A phenylalanine, set beside a proline in a short helix, marked the largely helical site studied here on a PIN domain-containing protein from Alphaproteobacteria. The binder was an antibody Fv. Every structure and outcome below came from computational prediction, and nothing was measured in an assay.

Target: MRHLLLDTHAWAWSMTADIRLSATAIAAIEQAETVSISAISLFEIGQKVRFGKWPEMAPFLDQLIPLAKEQGGRLLEVSLETSLLAATLAWDHRDPFDRIIAATAITRGLQLISTDSGFAALAVMQKWPGLVW

Starting design: VH: EVQLQESGPSLVKPSQTLSLTCSVTGDSIRGRYMSWIRKFPGNKLEYMGYIAIIKFKVYHPSLKSRISITRDTSKNQHYLQLSSVTTEDTATYYCANKPKEYWGEGTLVTVSA VL: DIVLTQSPATLSVTPGDSVSLSCRASQSIGINLHWYQQKSHESPRLLIKYARKSMSGIPSRFSGSGSGTDFTLSINSVETEDFGMYFCQQGYKLPFTFGGGTKLEIK

A model of the two together, with the target as the first chain:
Amino acid sequence: MRHLLLDTHAWAWSMTADIRLSATAIAAIEQAETVSISAISLFEIGQKVRFGKWPEMAPFLDQLIPLAKEQGGRLLEVSLETSLLAATLAWDHRDPFDRIIAATAITRGLQLISTDSGFAALAVMQKWPGLVW
Amino acid sequence: EVQLQESGPSLVKPSQTLSLTCSVTGDSIRGRYMSWIRKFPGNKLEYMGYIAIIKFKVYHPSLKSRISITRDTSKNQHYLQLSSVTTEDTATYYCANKPKEYWGEGTLVTVSA
Amino acid sequence: DIVLTQSPATLSVTPGDSVSLSCRASQSIGINLHWYQQKSHESPRLLIKYARKSMSGIPSRFSGSGSGTDFTLSINSVETEDFGMYFCQQGYKLPFTFGGGTKLEIK
């Protein structure tokens, strides 16, 4: 049984039916016991829409929270522990959104759905729950 | 070649439930965005809603209490149910497949006593 | 709901003419405006997405422009197969809405 965390793009692509969401990711999401989304993904979507960099997500912005709940998704706040781990994680990856996502996966024990192969480097960590793609 | 075909009754009585099927050939509906759109007399189009990849559903707010969009991937079909219909629901109903932007030919449904 | 107003309602032209179809939004929608064509007895077809991006296989005589509230679909040198209905659709805010359409017809 799988307990999943969607990265920001995987969640967005599930809402817009983007072909970039892989068949493996779709199957994992359909079979998962729980599917979680980080509060940082709400911020990332909102910021990119505001800057005009993600127009596909504009129609969902006002409804992200209720839509996630209607899907049966778990919305996760970013805890103090997660915030500190994201900042100190021994991972050569600079994107703060991705670092918070990785830290959330570790602190909550959730397998990550992400197309970003950069997360694969975290497999050396004992507490890394895994990357599904 | 991908083709979408709507099917169902052409006449429905007020207060009944309108049930339509969208049959897809030439491609799998798994992992596809499927929408229902209707065209009223006078050429007014209304986007009724859609079902996305992970059973994510978005409905027009005015229809939310009486609409259901579902699918059966084993039959490669999408379904529309609209309950408690009135004569104002008389329209041509289309299904549409994204991201390839295929539309069915449409089916006229008349709601009349 | 965001209202899209298309003008003119009907546009009568001779093949070879160049035309512009207008779509005005009731509030700013950025570039989240899409154009569809529907010929008689055919299904709608997406021509332009995000105001300016032509879909694969769409003739180069079709182009889109605009942002915010004012959008234009241009057809440079209309051909006989271009006659039919044209609809704009906004994808900026739920519920998604369509304009009332412009009929492009032979003079």

Numbering runs sequentially along each chain. Binder residues are labelled heavy or light, and all others belong to the target.

In the starting model, heavy Tyr50, heavy Phe56 and light Leu94 gathered around that phenylalanine, Phe60, while light Leu94 and Phe96 covered Pro59. Heavy Ile53 and Ile54 met Ile26 and Ile29. Heavy Arg30, heavy Lys64 and light Lys93 formed salt bridges with Glu30, Glu70 and Asp62, respectively. Each variant was built on the baseline, the best design up to that point, and compared with it.

The first variant combined heavy Y50K and F56Y, which were predicted to worsen binding greatly. Heavy Tyr50 had hydrogen-bonded to the Met15 backbone and leaned on Phe60, while heavy Phe56 lay among Met15, Phe60, Leu67 and Gln71. The variant could not be placed reliably, perhaps because a charge and a hydroxyl suited this greasy patch poorly.

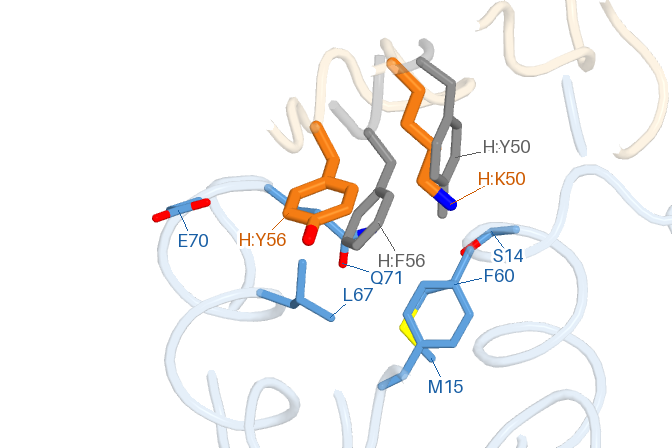
Heavy Y50K and F56Y near Met15, Phe60 and Leu67, with old side chains gray, new ones orange and target residues blue. Dashes in these pictures mark polar contacts in a single prediction; a bond that most other predictions lack is treated as absent in the text.

The heavy V58R and light Y92T variant was dropped, with much weaker predicted binding. Heavy Val58 had grazed Phe60, and light Tyr92 had rested on Ala58. No dependable structure emerged, so a long charged side chain near Phe60 and the loss of a ring over Ala58 both remained suspects.

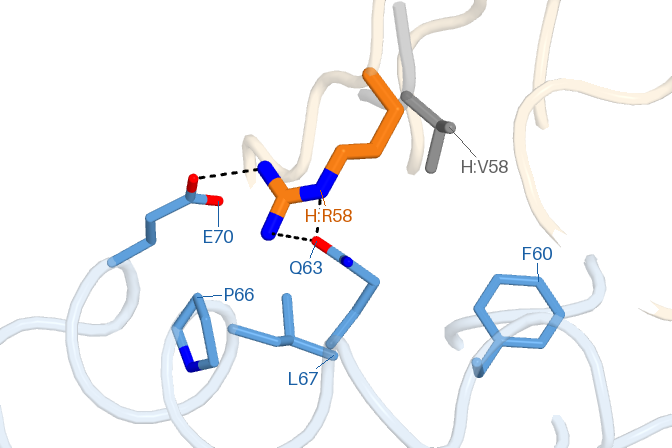
Heavy V58R near Phe60, Gln63 and Leu67.

Compared with the baseline, the binder carrying heavy A52Y and I53A showed a large loss of computed affinity. Heavy Ala52 had sat just within reach of Ser14 and Met15, and heavy Ile53 against Ile26. The new binding mode was uncertain, but tyrosine may have crowded the first spot while alanine left the second underfilled.

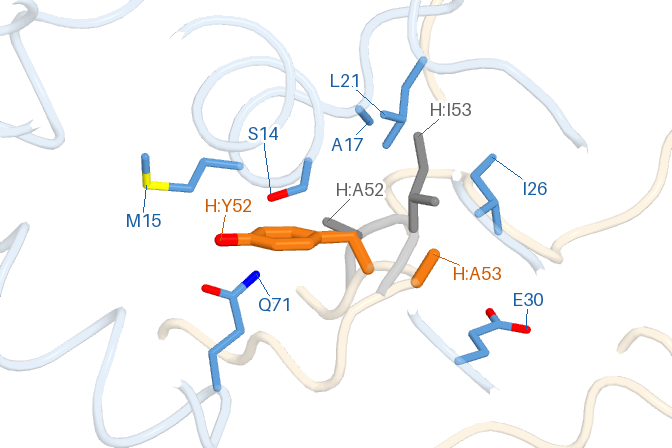
Heavy A52Y and I53A near Ser14, Met15 and Ile26.

The variant with heavy K55R, light G91S and light L94F performed better than the baseline in the prediction and replaced it. Light Phe94 kept the leucine's contacts with Pro59 and Phe60, and an aromatic face plausibly fitted those rings better. Light Ser91 only brushed Pro59, as glycine had, and heavy Arg55 came just within reach of Glu70. The gain, which no single swap could claim, came despite losing the salt bridges of heavy Lys64 and light Lys93.

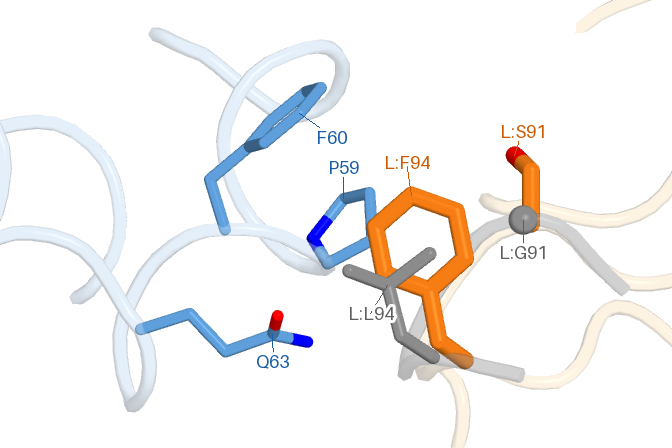
Light L94F and G91S near Pro59, Phe60 and Gln63.

Modelled binding with heavy K57T and light S91F fell far short of the baseline. Heavy Lys57 had only skimmed Glu70, and light Ser91 Pro59, so those contacts explained little. The complex could not be modelled with confidence; phenylalanine may have been too bulky where glycine and serine had fitted.

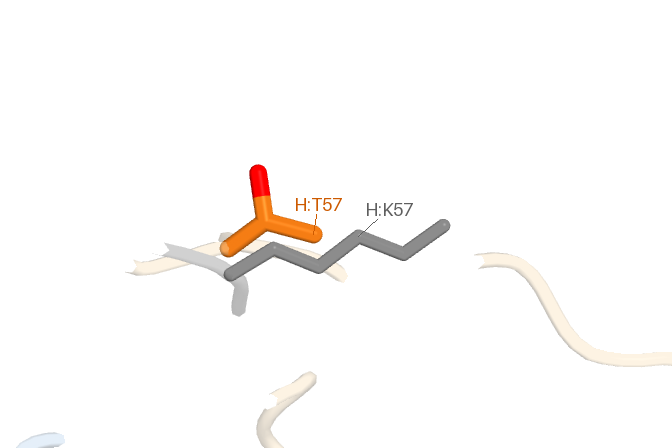
Heavy K57T, with no target residue close enough to be drawn.

Next came heavy Y33W and I53L, which were predicted to improve binding and were carried forward. Heavy Trp33 kept the tyrosine's contact with Thr16 and also reached Phe60. Heavy Leu53 added Ile29 to the isoleucine's contacts with Ser14 and Ile26. Wider nonpolar coverage was a likely reason, although heavy Arg55 also gained a hydrogen bond to the Ala32 backbone and heavy Lys64 regained its salt bridge with Glu70.

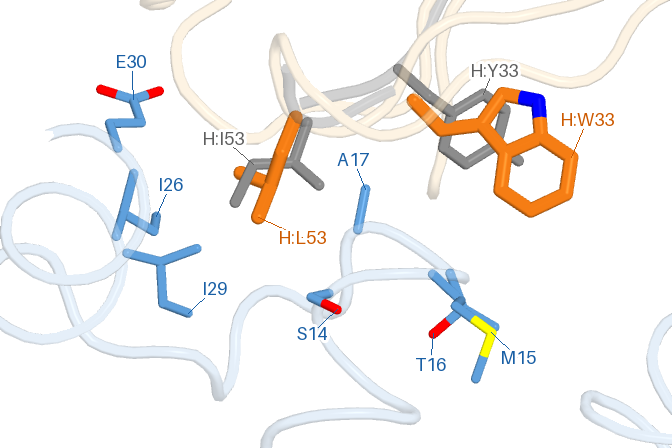
Heavy Y33W and I53L near Thr16, Ile26 and Ile29.

The variant with heavy R32Y, heavy F56L and light K53T was set aside, its predicted binding far weaker. Heavy Leu56 still met Met15 and Gln71, as the phenylalanine had. Heavy Tyr32 kept the arginine's faint touch on Ala17 but not on Ile19, and light position 53 stayed clear of the target. Heavy Leu53 lost Ile29, yet these modest changes hardly accounted for so large a drop.

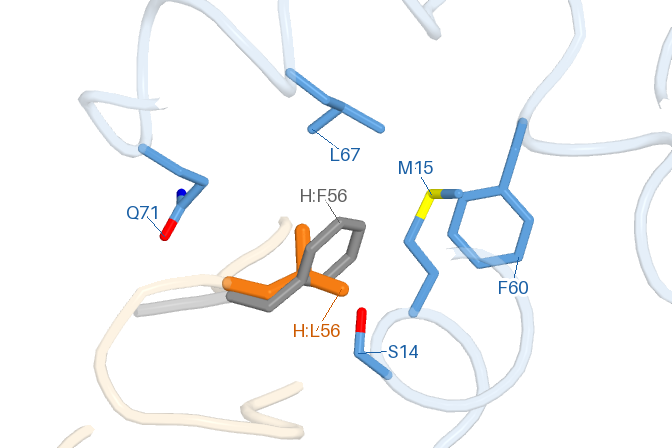
Heavy F56L near Met15, Phe60 and Gln71.

The binder carrying heavy I29R and K100R showed a gain in computed affinity and became the baseline. Heavy Arg29 lightly touched Ala23, Ile26 and Ala27, where isoleucine had made no lasting contact, and heavy position 100 remained off the target. The Fv shifted, however. Heavy Arg30 left Ile26 and Glu30 to lie against Ile19 and hydrogen-bond to the backbones of Ile19 and Leu21, while heavy Trp33 left Thr16. The benefit therefore seemed indirect, arising from the new seating.

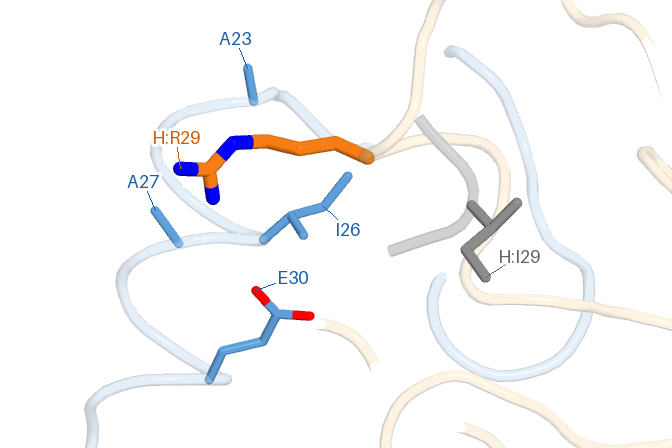
Heavy I29R near Ala23, Ile26 and Ala27, with the old binder laid onto the new pose.

The heavy W33F and light Y50E variant performed far worse than the baseline in the model. Heavy Trp33 had been hydrogen-bonding to the Ser14 backbone and nestling against Ser14, Ala17, Leu21 and Ile26. Phenylalanine, smaller and lacking the indole NH, kept only the packing with Ser14 and Ala17. Light Tyr50 had covered Pro55 and Glu56, whereas glutamate put a like charge beside Glu56, a probable repulsion. Heavy Arg30 also lost its backbone bonds.

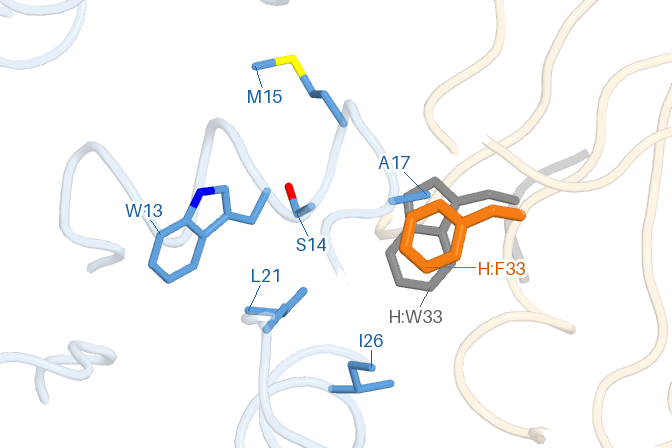
Heavy W33F near Ser14, Ala17, Leu21 and Ile26.

Predicted binding with heavy G31S, F56L and P99G lagged far behind the baseline. Heavy Phe56 had by then been lying against Phe60, Gln63 and Leu67; leucine met Met15 and Leu67 instead, giving up the neighbouring ring. Heavy position 31 stayed out of contact, and heavy Gly99 lost the proline's slight touch on Thr16. Heavy Arg30's backbone bonds disappeared too, so altered loop shape may have contributed.

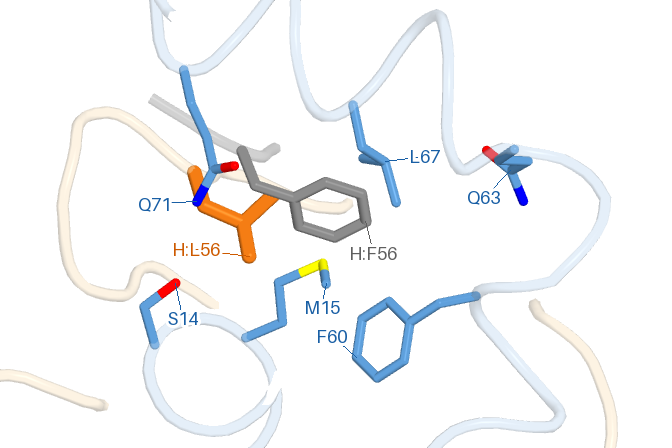
Heavy F56L near Met15, Phe60, Gln63 and Leu67.

Another variant combined heavy W33V, heavy L53H and light N32V, which were expected to weaken binding sharply. Of the tryptophan's partners, heavy Val33 retained only Ala17. Heavy Leu53 had made a backbone-to-backbone hydrogen bond with Ser14 and reached Ile29 and Glu30; histidine gave these up and bonded to the Ala17 and Asp18 backbones as the Fv moved. Light Val32 could not reproduce the asparagine's hydrogen bond to the Pro55 backbone. The new polar contacts evidently did not make up for the losses.

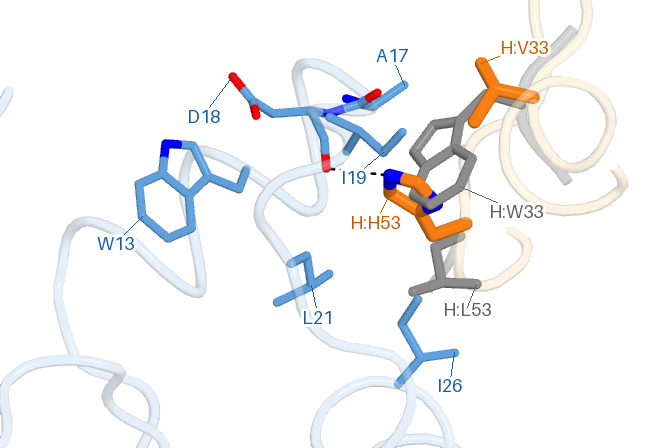
Heavy W33V and L53H near Ala17, Asp18, Leu21 and Ile26, with the old binder laid onto the new pose.

The heavy R30L and I54L variant brought no real predicted gain or loss, and the baseline stayed. Heavy Leu30 still lay against Ile19, without the arginine's hydrogen bonds. Heavy Leu54 kept Ile29 and found Val35, but lost Ser14 and Gln71, and heavy Leu53 slipped off Ile29 and Glu30. Either the new nonpolar contact compensated, or the lost bonds mattered less than their appearance suggested.

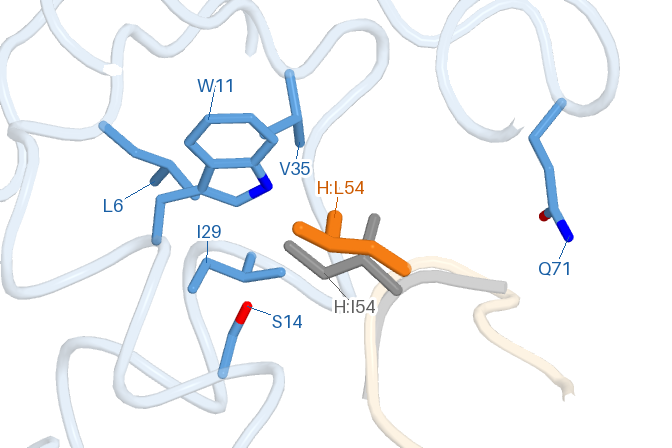
Heavy I54L near Ser14, Ile29, Val35 and Gln71.

The binder carrying heavy L53I, heavy I54P and light Y50G showed a steep loss of modelled affinity. Heavy Ile53 kept Ser14 and Ile26 but lost Ile29, Glu30 and the backbone bond. Heavy Pro54 met only Glu30, giving up the isoleucine's packing and its backbone hydrogen bond to Gln71. Light Gly50 left Pro55 and Glu56 uncovered. The Fv shifted, plausibly because its grip had loosened on both chains at once.

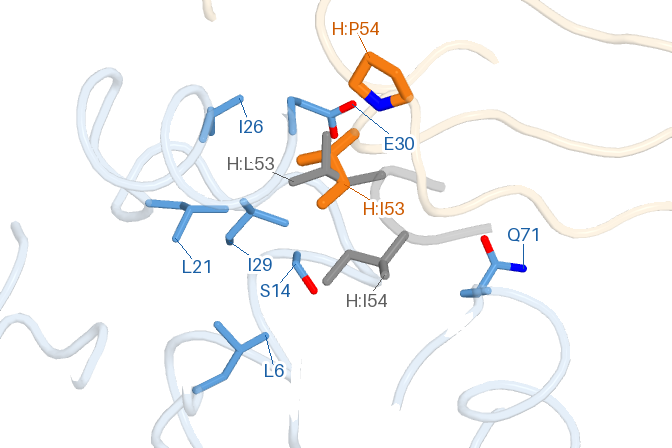
Heavy L53I and I54P near Ser14, Ile26, Ile29 and Glu30.

The light F94W and F96L variant performed on par with the baseline in the prediction and was not kept. Light Trp94 stayed on Pro59, exchanging contact with Phe60 for a hydrogen bond to the Pro59 backbone. Light Leu96 only grazed the proline that phenylalanine had pressed against. The new bond may have offset this and the contacts lost by light Tyr92 and heavy Ile54.

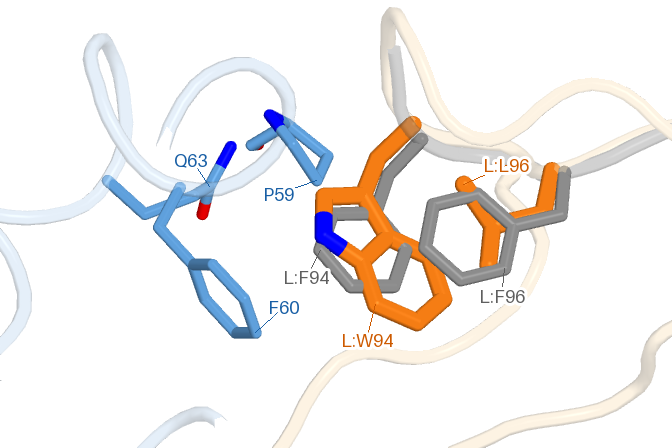
Light F94W and F96L near Pro59 and Phe60.

Computed binding with heavy R29L, heavy F56Y and light Y92E fell far below the baseline, and no trustworthy structure resulted. Heavy Arg29 had been only a marginal contact. Tyrosine at heavy 56 risked burying a hydroxyl near Phe60 and Leu67, and glutamate at light 92 replaced the ring over Ala58 with a charge. Any of these could have been responsible.

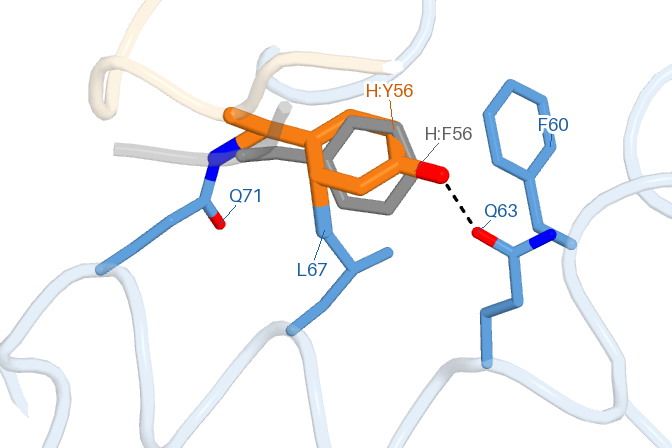
Heavy F56Y near Phe60, Gln63 and Leu67.

The best design overall carried heavy I29R, Y33W, I53L, K55R and K100R with light G91S and L94F. Its predicted binding was far better than the starting design's, and its interface was modelled with confidence.

Final design: VH: EVQLQESGPSLVKPSQTLSLTCSVTGDSRRGRWMSWIRKFPGNKLEYMGYIALIRFKVYHPSLKSRISITRDTSKNQHYLQLSSVTTEDTATYYCANKPREYWGEGTLVTVSA VL: DIVLTQSPATLSVTPGDSVSLSCRASQSIGINLHWYQQKSHESPRLLIKYARKSMSGIPSRFSGSGSGTDFTLSINSVETEDFGMYFCQQSYKFPFTFGGGTKLEIK

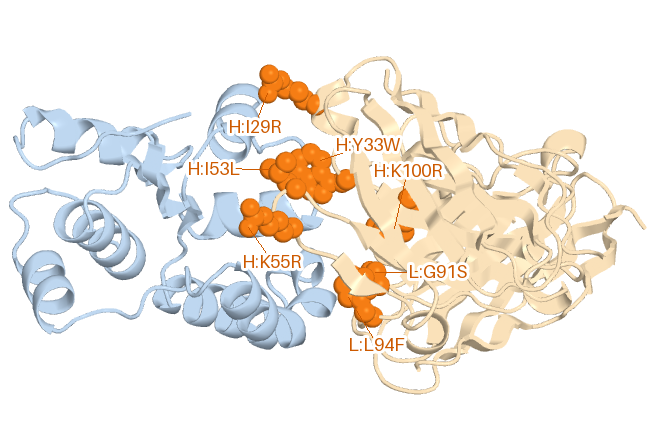
The whole final complex, with the target pale blue, the binder pale orange and side chains that differ from the start as orange spheres.

Because swaps always came in groups, the preferences at individual positions remained inferences. The predictions favored broad nonpolar coverage, supported by hydrogen bonds to the target's backbone. On the heavy chain, that meant tryptophan at 33 against Ser14, Ala17, Leu21 and Ile26, leucine at 53 and isoleucine or leucine at 54 against Ile29, and Tyr50 and Phe56 around Phe60. On the light chain, it meant Asn32 and Tyr50 at Pro55, Tyr92 over Ala58, and phenylalanine or tryptophan at 94 over Pro59. Arginine at heavy 29 accompanied the favored seating, while the starting salt bridges appeared dispensable.

The predictions argued against shrinking heavy 33, replacing heavy Phe56 with leucine or tyrosine, adding bulk at heavy 52 or light 91, and putting proline at heavy 54. They also disfavored designs that stripped the ring from light 50 or 92, introduced charges beside Phe60, or placed an acid next to Glu56.